Interviewer: What is the target, and where is the site?

Designer: It is a secreted protein from Actinomycetes, possibly just one domain of it. The site is a set of strands and adjoining loops in the latter half of the chain.

Interviewer: The target sequence is: MSTLRRTLATTTAVLAAGAAVLVNASPALASTPASCSSVRQIGTTRVLTVGGMEAASVKQYYGCSANYAYIYVWEQYRNTHSNWDLYVHVIDHSDSGTDYGVGQATKTTRSELWGAPAPTWMHCTHVTGYLNGTGGSTSTVC

The starting binder, a nanobody, is: DVQLQASGGGSVQAGGSLRLSCVASQNIVSTYAMGWYRQVPGSQRERVALIIGEYPIYAGSVEGRFTISRDNAKNSIYLQMNNLKPEDSAVYYCRANDYGDYWGQGTQVTVSS

Modelled complex:
């Protein structure tokens, strides 16, 4: 059985010696959130690494006058775990103590999760996301 | 509607301990992300601790000193605060994230040097 190669667009490409390593790249084809059918990613993708494994992508999206937090759990993590906890939110830099645009799922098998529409499009924002206890943040976009 | 009731604040000297409690009016603590936040007048609210499923997450300024926990039978979360410092003085709030952004009333923590 051939192993699927997860292609990760990073400055340090890691190629498996001897055999092609399947690296499923981050989800370039994310679904859309329920509240907006036309969104685009803004800012950078943050890859979460758990125990040396690249496990999830955290992204910020914009559409329909809203910011959206987003997380995708990579197949290699899903194939080695039976469930996981997810939490994502938008940080508005003008009110950083409030978690805007929250999305969460506990003991889930979901491959992706969208946050609620955050009314933060006029401010500098980033997204923070968690897979279990591992978290990371996207770049700030103004 | 969900109501959150926080308690356990007070005045202590630096190095002391306090335990905050937050009780929810509905059985939601076992399934939702729950957190503690604090605010000093004139500043933005700061997240102190969050518990997602079984995984606690802490602000760097409190890691190793504070412990968030939940008791599903009492529909409650707690914040055990040890080795308190004057910069921990604030109004502390609890929050439940999956019930329409519900916040508890604040409880004042004052740490004197």
């Amino acid at each position: 059985m051939s192993t699927l190669r997860r292609t990760l667009a990073t400055t340090t490409a890691v190629l498996a010696a001897g055999a092609a390593v399947l690296v499923n790249a981050s989800p370039a084809l994310a679904s859309t959130p329920a509240s907006c059918s036309s969104v685009r990613q803004i800012g950078t993708t943050r890859v979460l690494t758990v125990g040396g494994m690249e496990a999830a992508s955290v992204k910020q999206y914009y559409g329909c006058s809203a910011n959206y937090a987003y997380i995708y759990v990579w197949e290699q993590y899903r194939n080695t775990h039976s469930n996981w906890d997810l939490y994502v939110h938008v940080i508005d830099h003008s009110d950083s103590g409030t978690d805007y645009g929250v999305g969460q799922a506990t003991k889930t098998t979901r491959s992706e999760l969208w946050g609620a529409p955050a009314p933060t499009w006029m401010h500098c924002t980033h997204v923070t996301g968690y897979l279990n206890g591992t978290g990371g943040s996207t770049s700030t976009v103004c | 509607d969900v109501q959150l009731q926080a308690s356990g604040g007070g005045s202590v000297q630096a190095g002391g301990s306090l335990r905050l409690s937050c009780v929810a009016s509905q059985n939601i603590v076992s399934t939702y992300a729950m957190g503690w936040y604090r605010q000093v007048p004139g500043s933005q609210r700061e997240r102190v601790a969050l518990i997602i499923g079984e995984y606690p997450i802490y602000a760097g300024s409190v890691e190793g000193r504070f412990t968030i926990s939940r008791d599903n039978a009492k529909n409650s979360i707690y914040l055990q605060m040890n080795n308190l410092k004057p910069e921990d003085s604030a109004v502390y709030y609890c929050r439940a994230n999956d019930y329409g952004d519900y916040w508890g009333q604040g409880t004042q923590v004052t740490v004197s040097s």

How should we read the comparisons?

Designer: Structures, and every verdict on whether an edit strengthens, weakens or maintains binding, come from computation rather than measurement. Each variant is compared with the current lead, the best design so far. Numbering is sequential along each chain, not an antibody scheme.

Interviewer: What does D98S, in the binder's CDR3, do?

Designer: D98S is predicted to be damaging. It trades a negative charge for a small hydroxyl, but neither the start nor the variant has a reliable placement on the target, so contacts cannot explain the result.

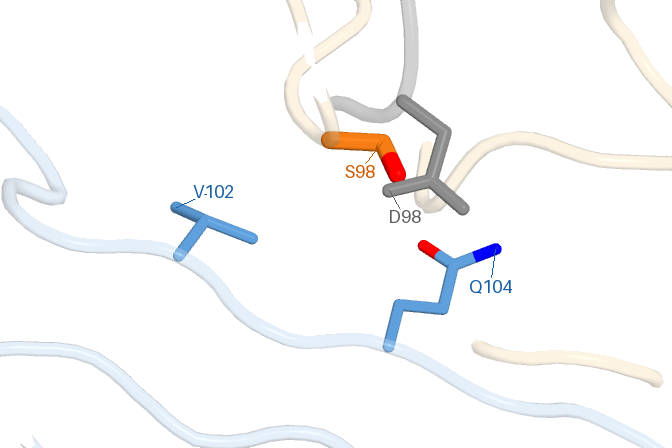
D98S, with the old side chain in gray, the new one in orange, and target Val102 and Gln104 in blue. Throughout, dashed lines are the polar contacts of just the one model drawn; a bond that most other predictions lack is treated as absent in the text.

Interviewer: And I57R, in CDR2?

Designer: The prediction for I57R is damaging too. A branched hydrocarbon becomes a long, positive side chain, with no dependable interface before or after.

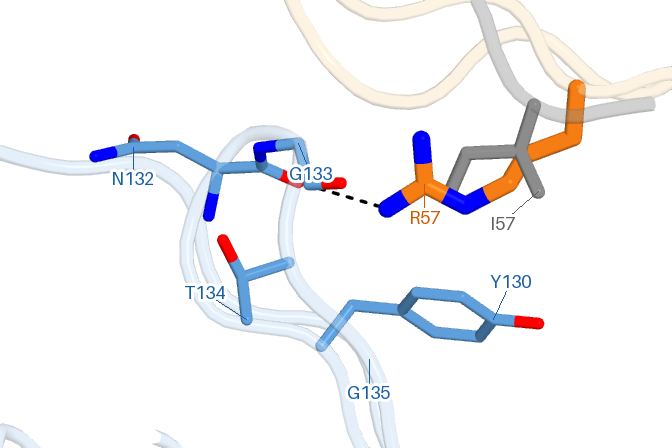
I57R with target Tyr130, Asn132 and Gly133.

Interviewer: What about A33R, in CDR1?

Designer: A33R is predicted to be damaging. It adds bulk and charge in place of a methyl group, and the binder's position stays uncertain.

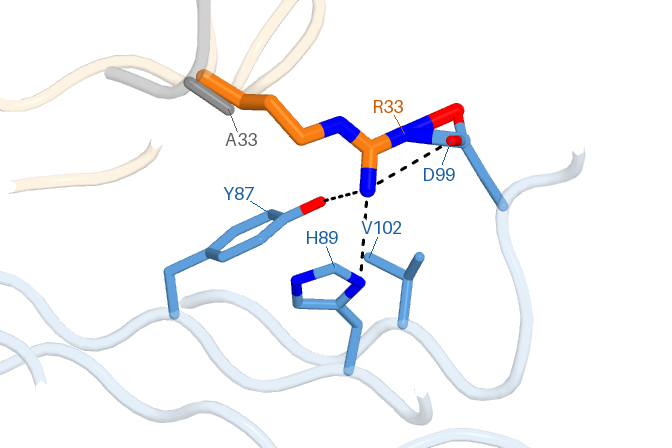
A33R with target Tyr87, His89, Asp99 and Val102, the old binder laid onto the new pose.

Interviewer: And A33F?

Designer: That edit is also expected to be damaging. Both large replacements fare worse than alanine, which may mean space is limited, though there is no trustworthy pose to check.

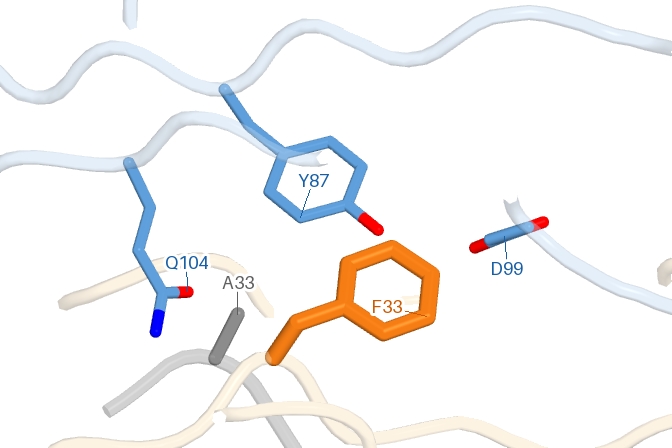
A33F with target Tyr87, Asp99 and Gln104.

Interviewer: How does D98Q fare?

Designer: D98Q is predicted to be damaging, again without a settled pose. Like serine, glutamine removes the negative charge, a possible common cause.

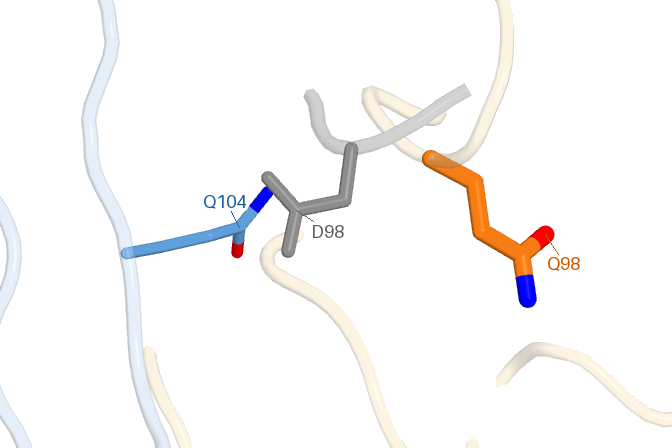
D98Q with target Gln104.

Interviewer: What happens with Y32N, in CDR1?

Designer: Y32N is predicted to be advantageous, and this variant becomes the current lead. With a small amide replacing the aromatic ring, the binder now takes a definite position. Its Asn32 only grazes target Gln104, so the benefit may come more from removing tyrosine than from any new contact.

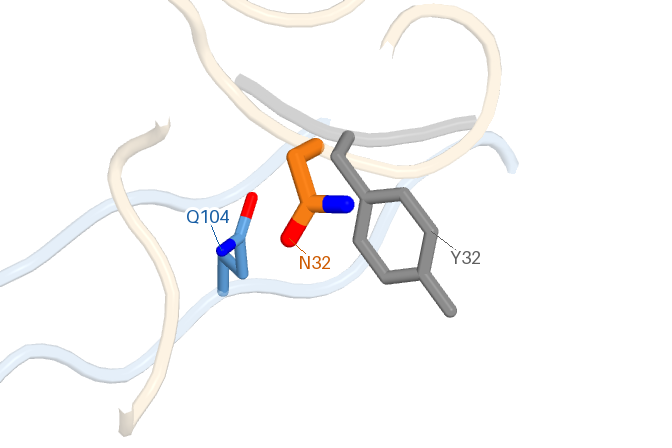
Y32N with target Gln104.

Interviewer: And Y99F, in CDR3?

Designer: Y99F is predicted to be tolerated, with essentially no change, and is not carried forward. Binder Tyr99 rests against target Ala116, whereas phenylalanine, lacking the hydroxyl, keeps no consistent contact. Elsewhere, binder Asp98 gains packing and a hydrogen bond with target Gln104, while binder Arg47 loses its hydrogen bond to target His89. These shifts may cancel.

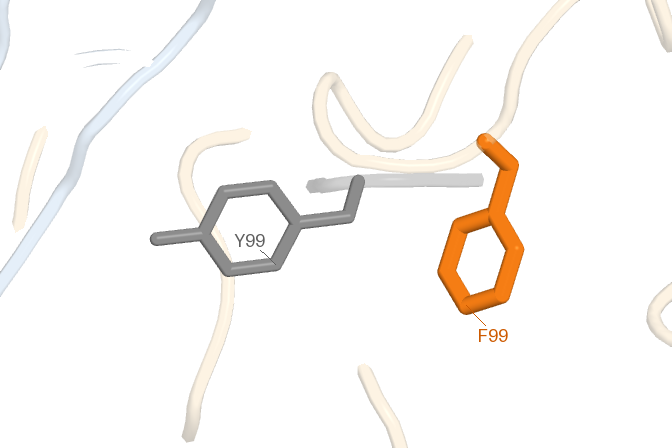
Y99F, the old binder laid onto the new pose, with no target residue close enough to draw.

Interviewer: What does L50V do in CDR2?

Designer: L50V is predicted to be severely damaging. Binder Leu50 lies against target Tyr87, and with valine the binder has no reliable placement. The shorter side chain may fail to reach the ring.

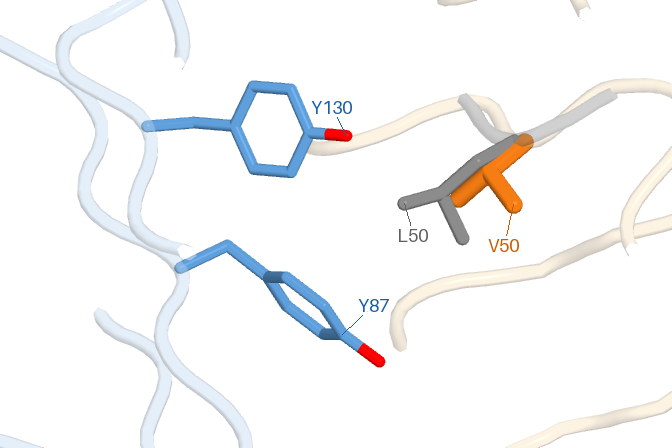
L50V with target Tyr87 and Tyr130, the variant laid onto the earlier design's pose.

Interviewer: And Y55Q, in the same loop?

Designer: The prediction for Y55Q is strongly damaging. Binder Tyr55 fits against target Asp85, Asn132 and Gly133, while glutamine leaves the pose uncertain. It can still form hydrogen bonds, but probably cannot replace the broad, flat surface of a ring.

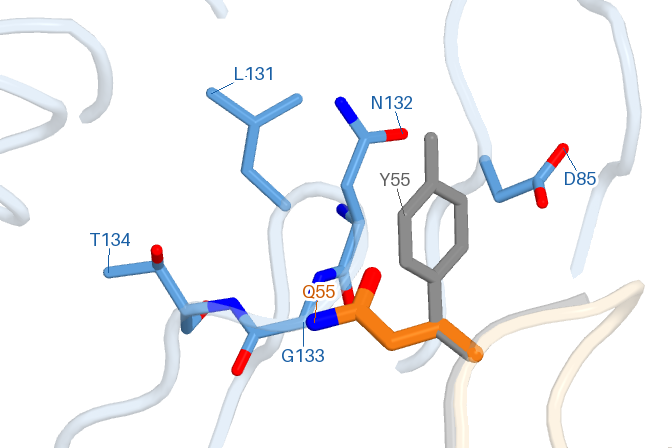
Y55Q with target Asp85, Asn132 and Gly133, the variant laid onto the earlier design's pose.

Interviewer: What about D98E?

Designer: D98E is expected to be tolerated, about level with the current lead, so aspartate stays. Binder Asp98 brushes target Val102 and Gln104, and the longer glutamate settles against Gln104 without a net benefit. An acid may be preferred here, although the neutral replacements were made before Y32N, which weakens the comparison.

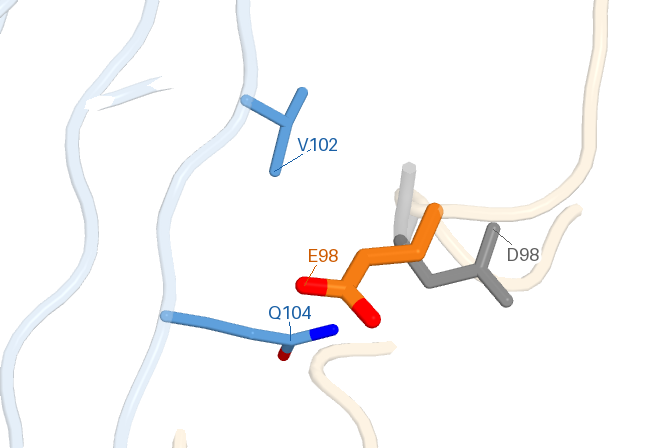
D98E with target Val102 and Gln104.

Interviewer: How does I52V, in CDR2, turn out?

Designer: I52V is predicted to be highly advantageous, and it joins Y32N in the current lead. Binder Ile52 touches target Tyr87 and Tyr130. Valine, one carbon smaller, keeps only the Tyr87 contact, and binder Asp98 gains a hydrogen bond to target Gln104. Trimming the side chain may let the binder seat better while keeping a nonpolar surface against the ring.

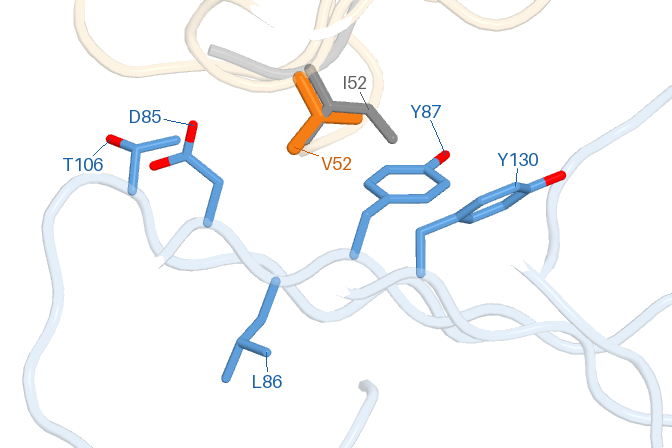
I52V with target Asp85, Tyr87 and Tyr130.

Interviewer: And L50Q?

Designer: L50Q is predicted to be very damaging. Leucine's contact with target Tyr87 gives way to an undefined interface. Since valine is nonpolar but short and glutamine is long enough but polar, the position seems to need both reach and hydrophobicity.

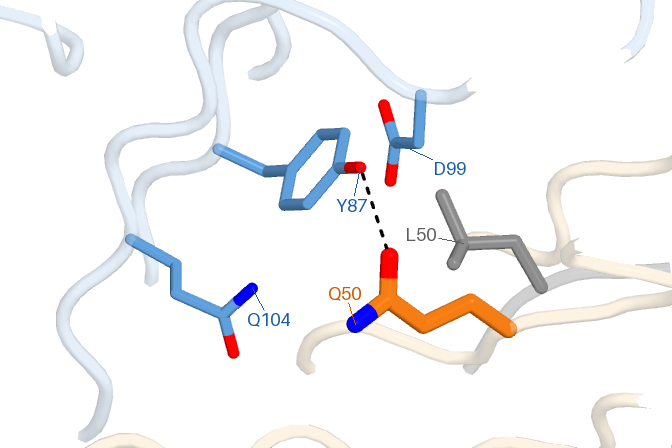
L50Q with target Tyr87, Asp99 and Gln104.

Interviewer: What does Y55K do?

Designer: Y55K is computed to be severely damaging. Lysine could in principle pair with target Asp85, but no stable arrangement replaces tyrosine's contacts with that residue, Asn132 and Gly133. As with glutamine, a flexible chain appears a poor substitute for the ring.

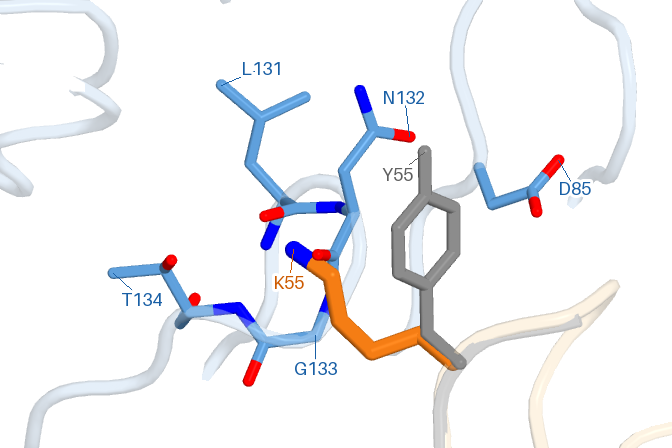
Y55K with target Asp85, Asn132 and Gly133, the variant laid onto the earlier design's pose.

Interviewer: And G53S, also in CDR2?

Designer: G53S is predicted to be highly damaging. Binder Gly53 makes only glancing contact with target Asp85 and Thr106, yet serine leaves no dependable pose. There may be no room for a side chain, or the loop may need backbone angles that glycine adopts most easily.

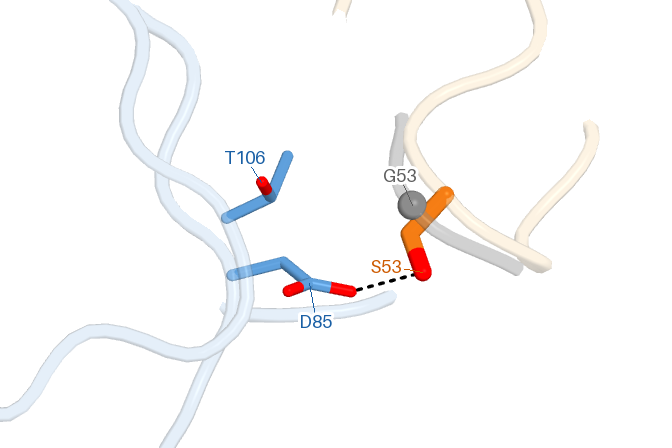
G53S with target Asp85 and Thr106.

Interviewer: What about N97P, in CDR3?

Designer: N97P is predicted to be advantageous and is added to the current lead. Binder Asn97 hydrogen-bonds to target Tyr87 and Asp99 and leans on the tyrosine. Proline gives up those bonds but nestles against both residues, and binder Asp98 gains contact with target Val102. Proline's ring restricts the backbone, so it may hold the loop in a shape that fits.

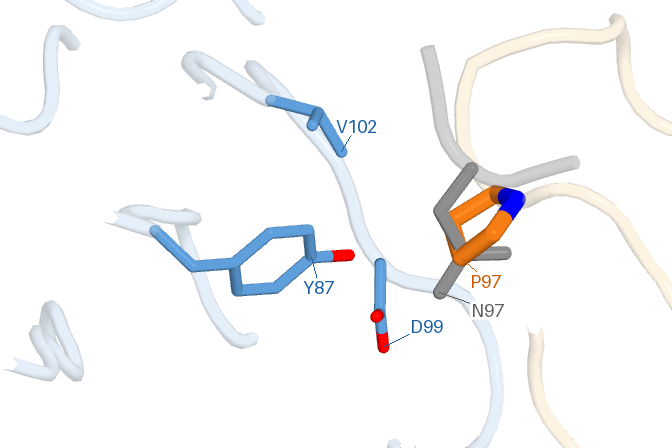
N97P with target Tyr87, Asp99 and Val102.

Interviewer: And P97V?

Designer: The prediction for P97V is heavily damaging. Valine still meets target Tyr87 but touches Val102 in place of Asp99, and binder Arg47 loses its hydrogen bond to target His89. Being nonpolar is apparently not enough here, which suggests that proline's shape or rigidity matters.

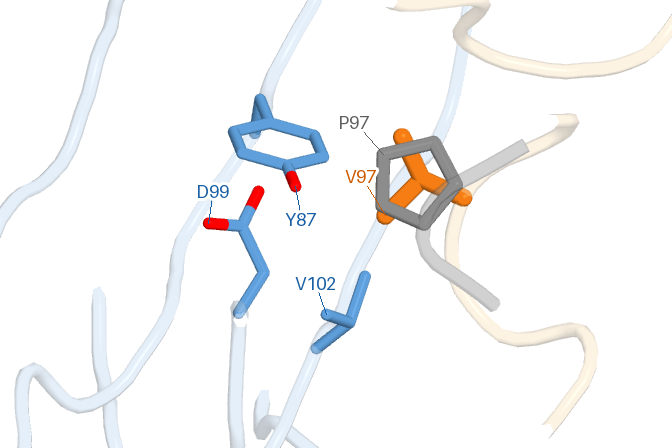
P97V with target Tyr87, Asp99 and Val102.

Interviewer: How does I57P fare?

Designer: I57P is predicted to be severely damaging. Binder Ile57 sits against target Tyr130 and Gly133, and with proline the binder cannot be placed reliably. Proline removes a backbone hydrogen-bond donor as well as the branched side chain, so it may both distort CDR2 and lose that packing.

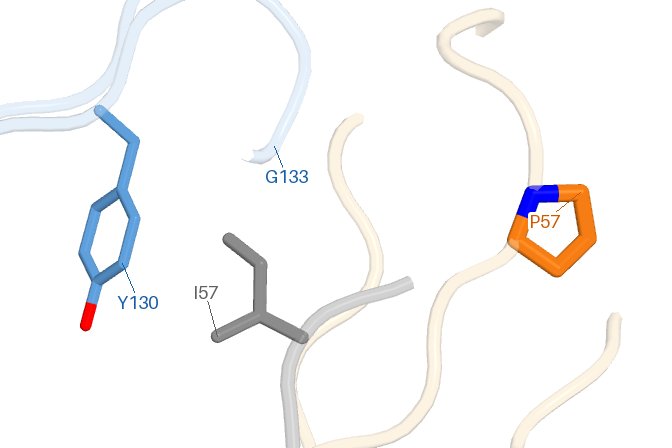
I57P with target Tyr130 and Gly133, the variant laid onto the earlier design's pose.

Interviewer: And V52R?

Designer: V52R is expected to be very damaging. Valine's contact with target Tyr87 gives way to an uncertain pose. If even isoleucine is larger than ideal, a long, charged arginine probably cannot be accommodated.

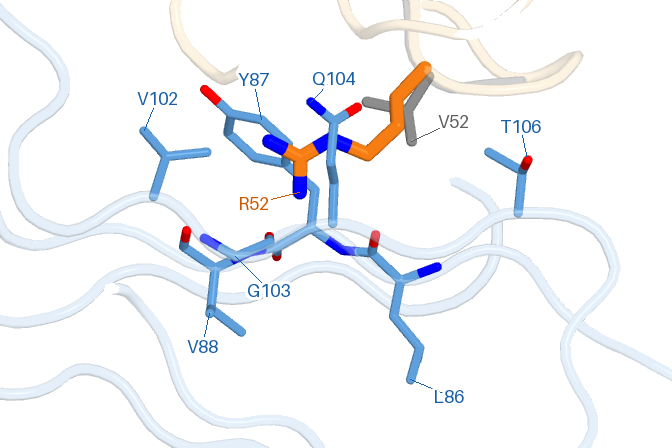
V52R with target Tyr87, Val102, Gln104 and Thr106, the variant laid onto the earlier design's pose.

Interviewer: Which design is best overall?

Designer: The one carrying Y32N, I52V and N97P. Together these edits are predicted to be highly advantageous over the start, and the interface is modelled with confidence. Its sequence is: DVQLQASGGGSVQAGGSLRLSCVASQNIVSTNAMGWYRQVPGSQRERVALIVGEYPIYAGSVEGRFTISRDNAKNSIYLQMNNLKPEDSAVYYCRAPDYGDYWGQGTQVTVSS

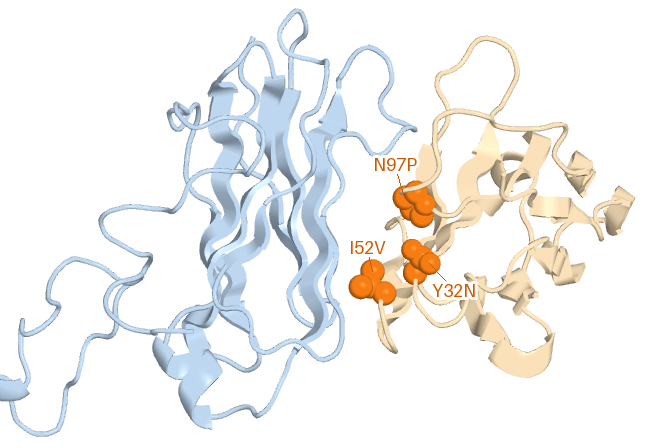
The whole final complex, with the target in pale blue, the binder in pale orange and the side chains that differ from the start as orange spheres.

Interviewer: So what does this target want from a binder?

Designer: The predictions favor a compact, nonpolar cluster around target Tyr87, made of binder Ala33, Leu50, Val52 and Pro97. Size appears specific to each position, with leucine preferred to valine at 50 but valine to isoleucine at 52. Alongside, they favor the ring of binder Tyr55 against target Asp85, Asn132 and Gly133, and binder Ile57 against target Tyr130 and Gly133. The binder also does best with glycine at 53, asparagine rather than tyrosine at 32, and probably an acid at 98. Its Asp98 and the backbone of its Ala33 both hydrogen-bond to target Gln104.

The framework adds a polar patch, though no edit tests it directly. Binder Arg47 forms a salt bridge with target Asp99 and hydrogen bonds with target His89 and Tyr130. Binder Tyr37 also hydrogen-bonds to target Asp99, while binder Gln44 and the backbone of Arg45 hold the target loop from His93 to Gly97.

On the binder, the predictions argue against bulk at 33 or 52, a shorter or polar residue at 50, even a small side chain at 53, flexible polar chains at 55, proline or arginine at 57, and valine in place of proline at 97.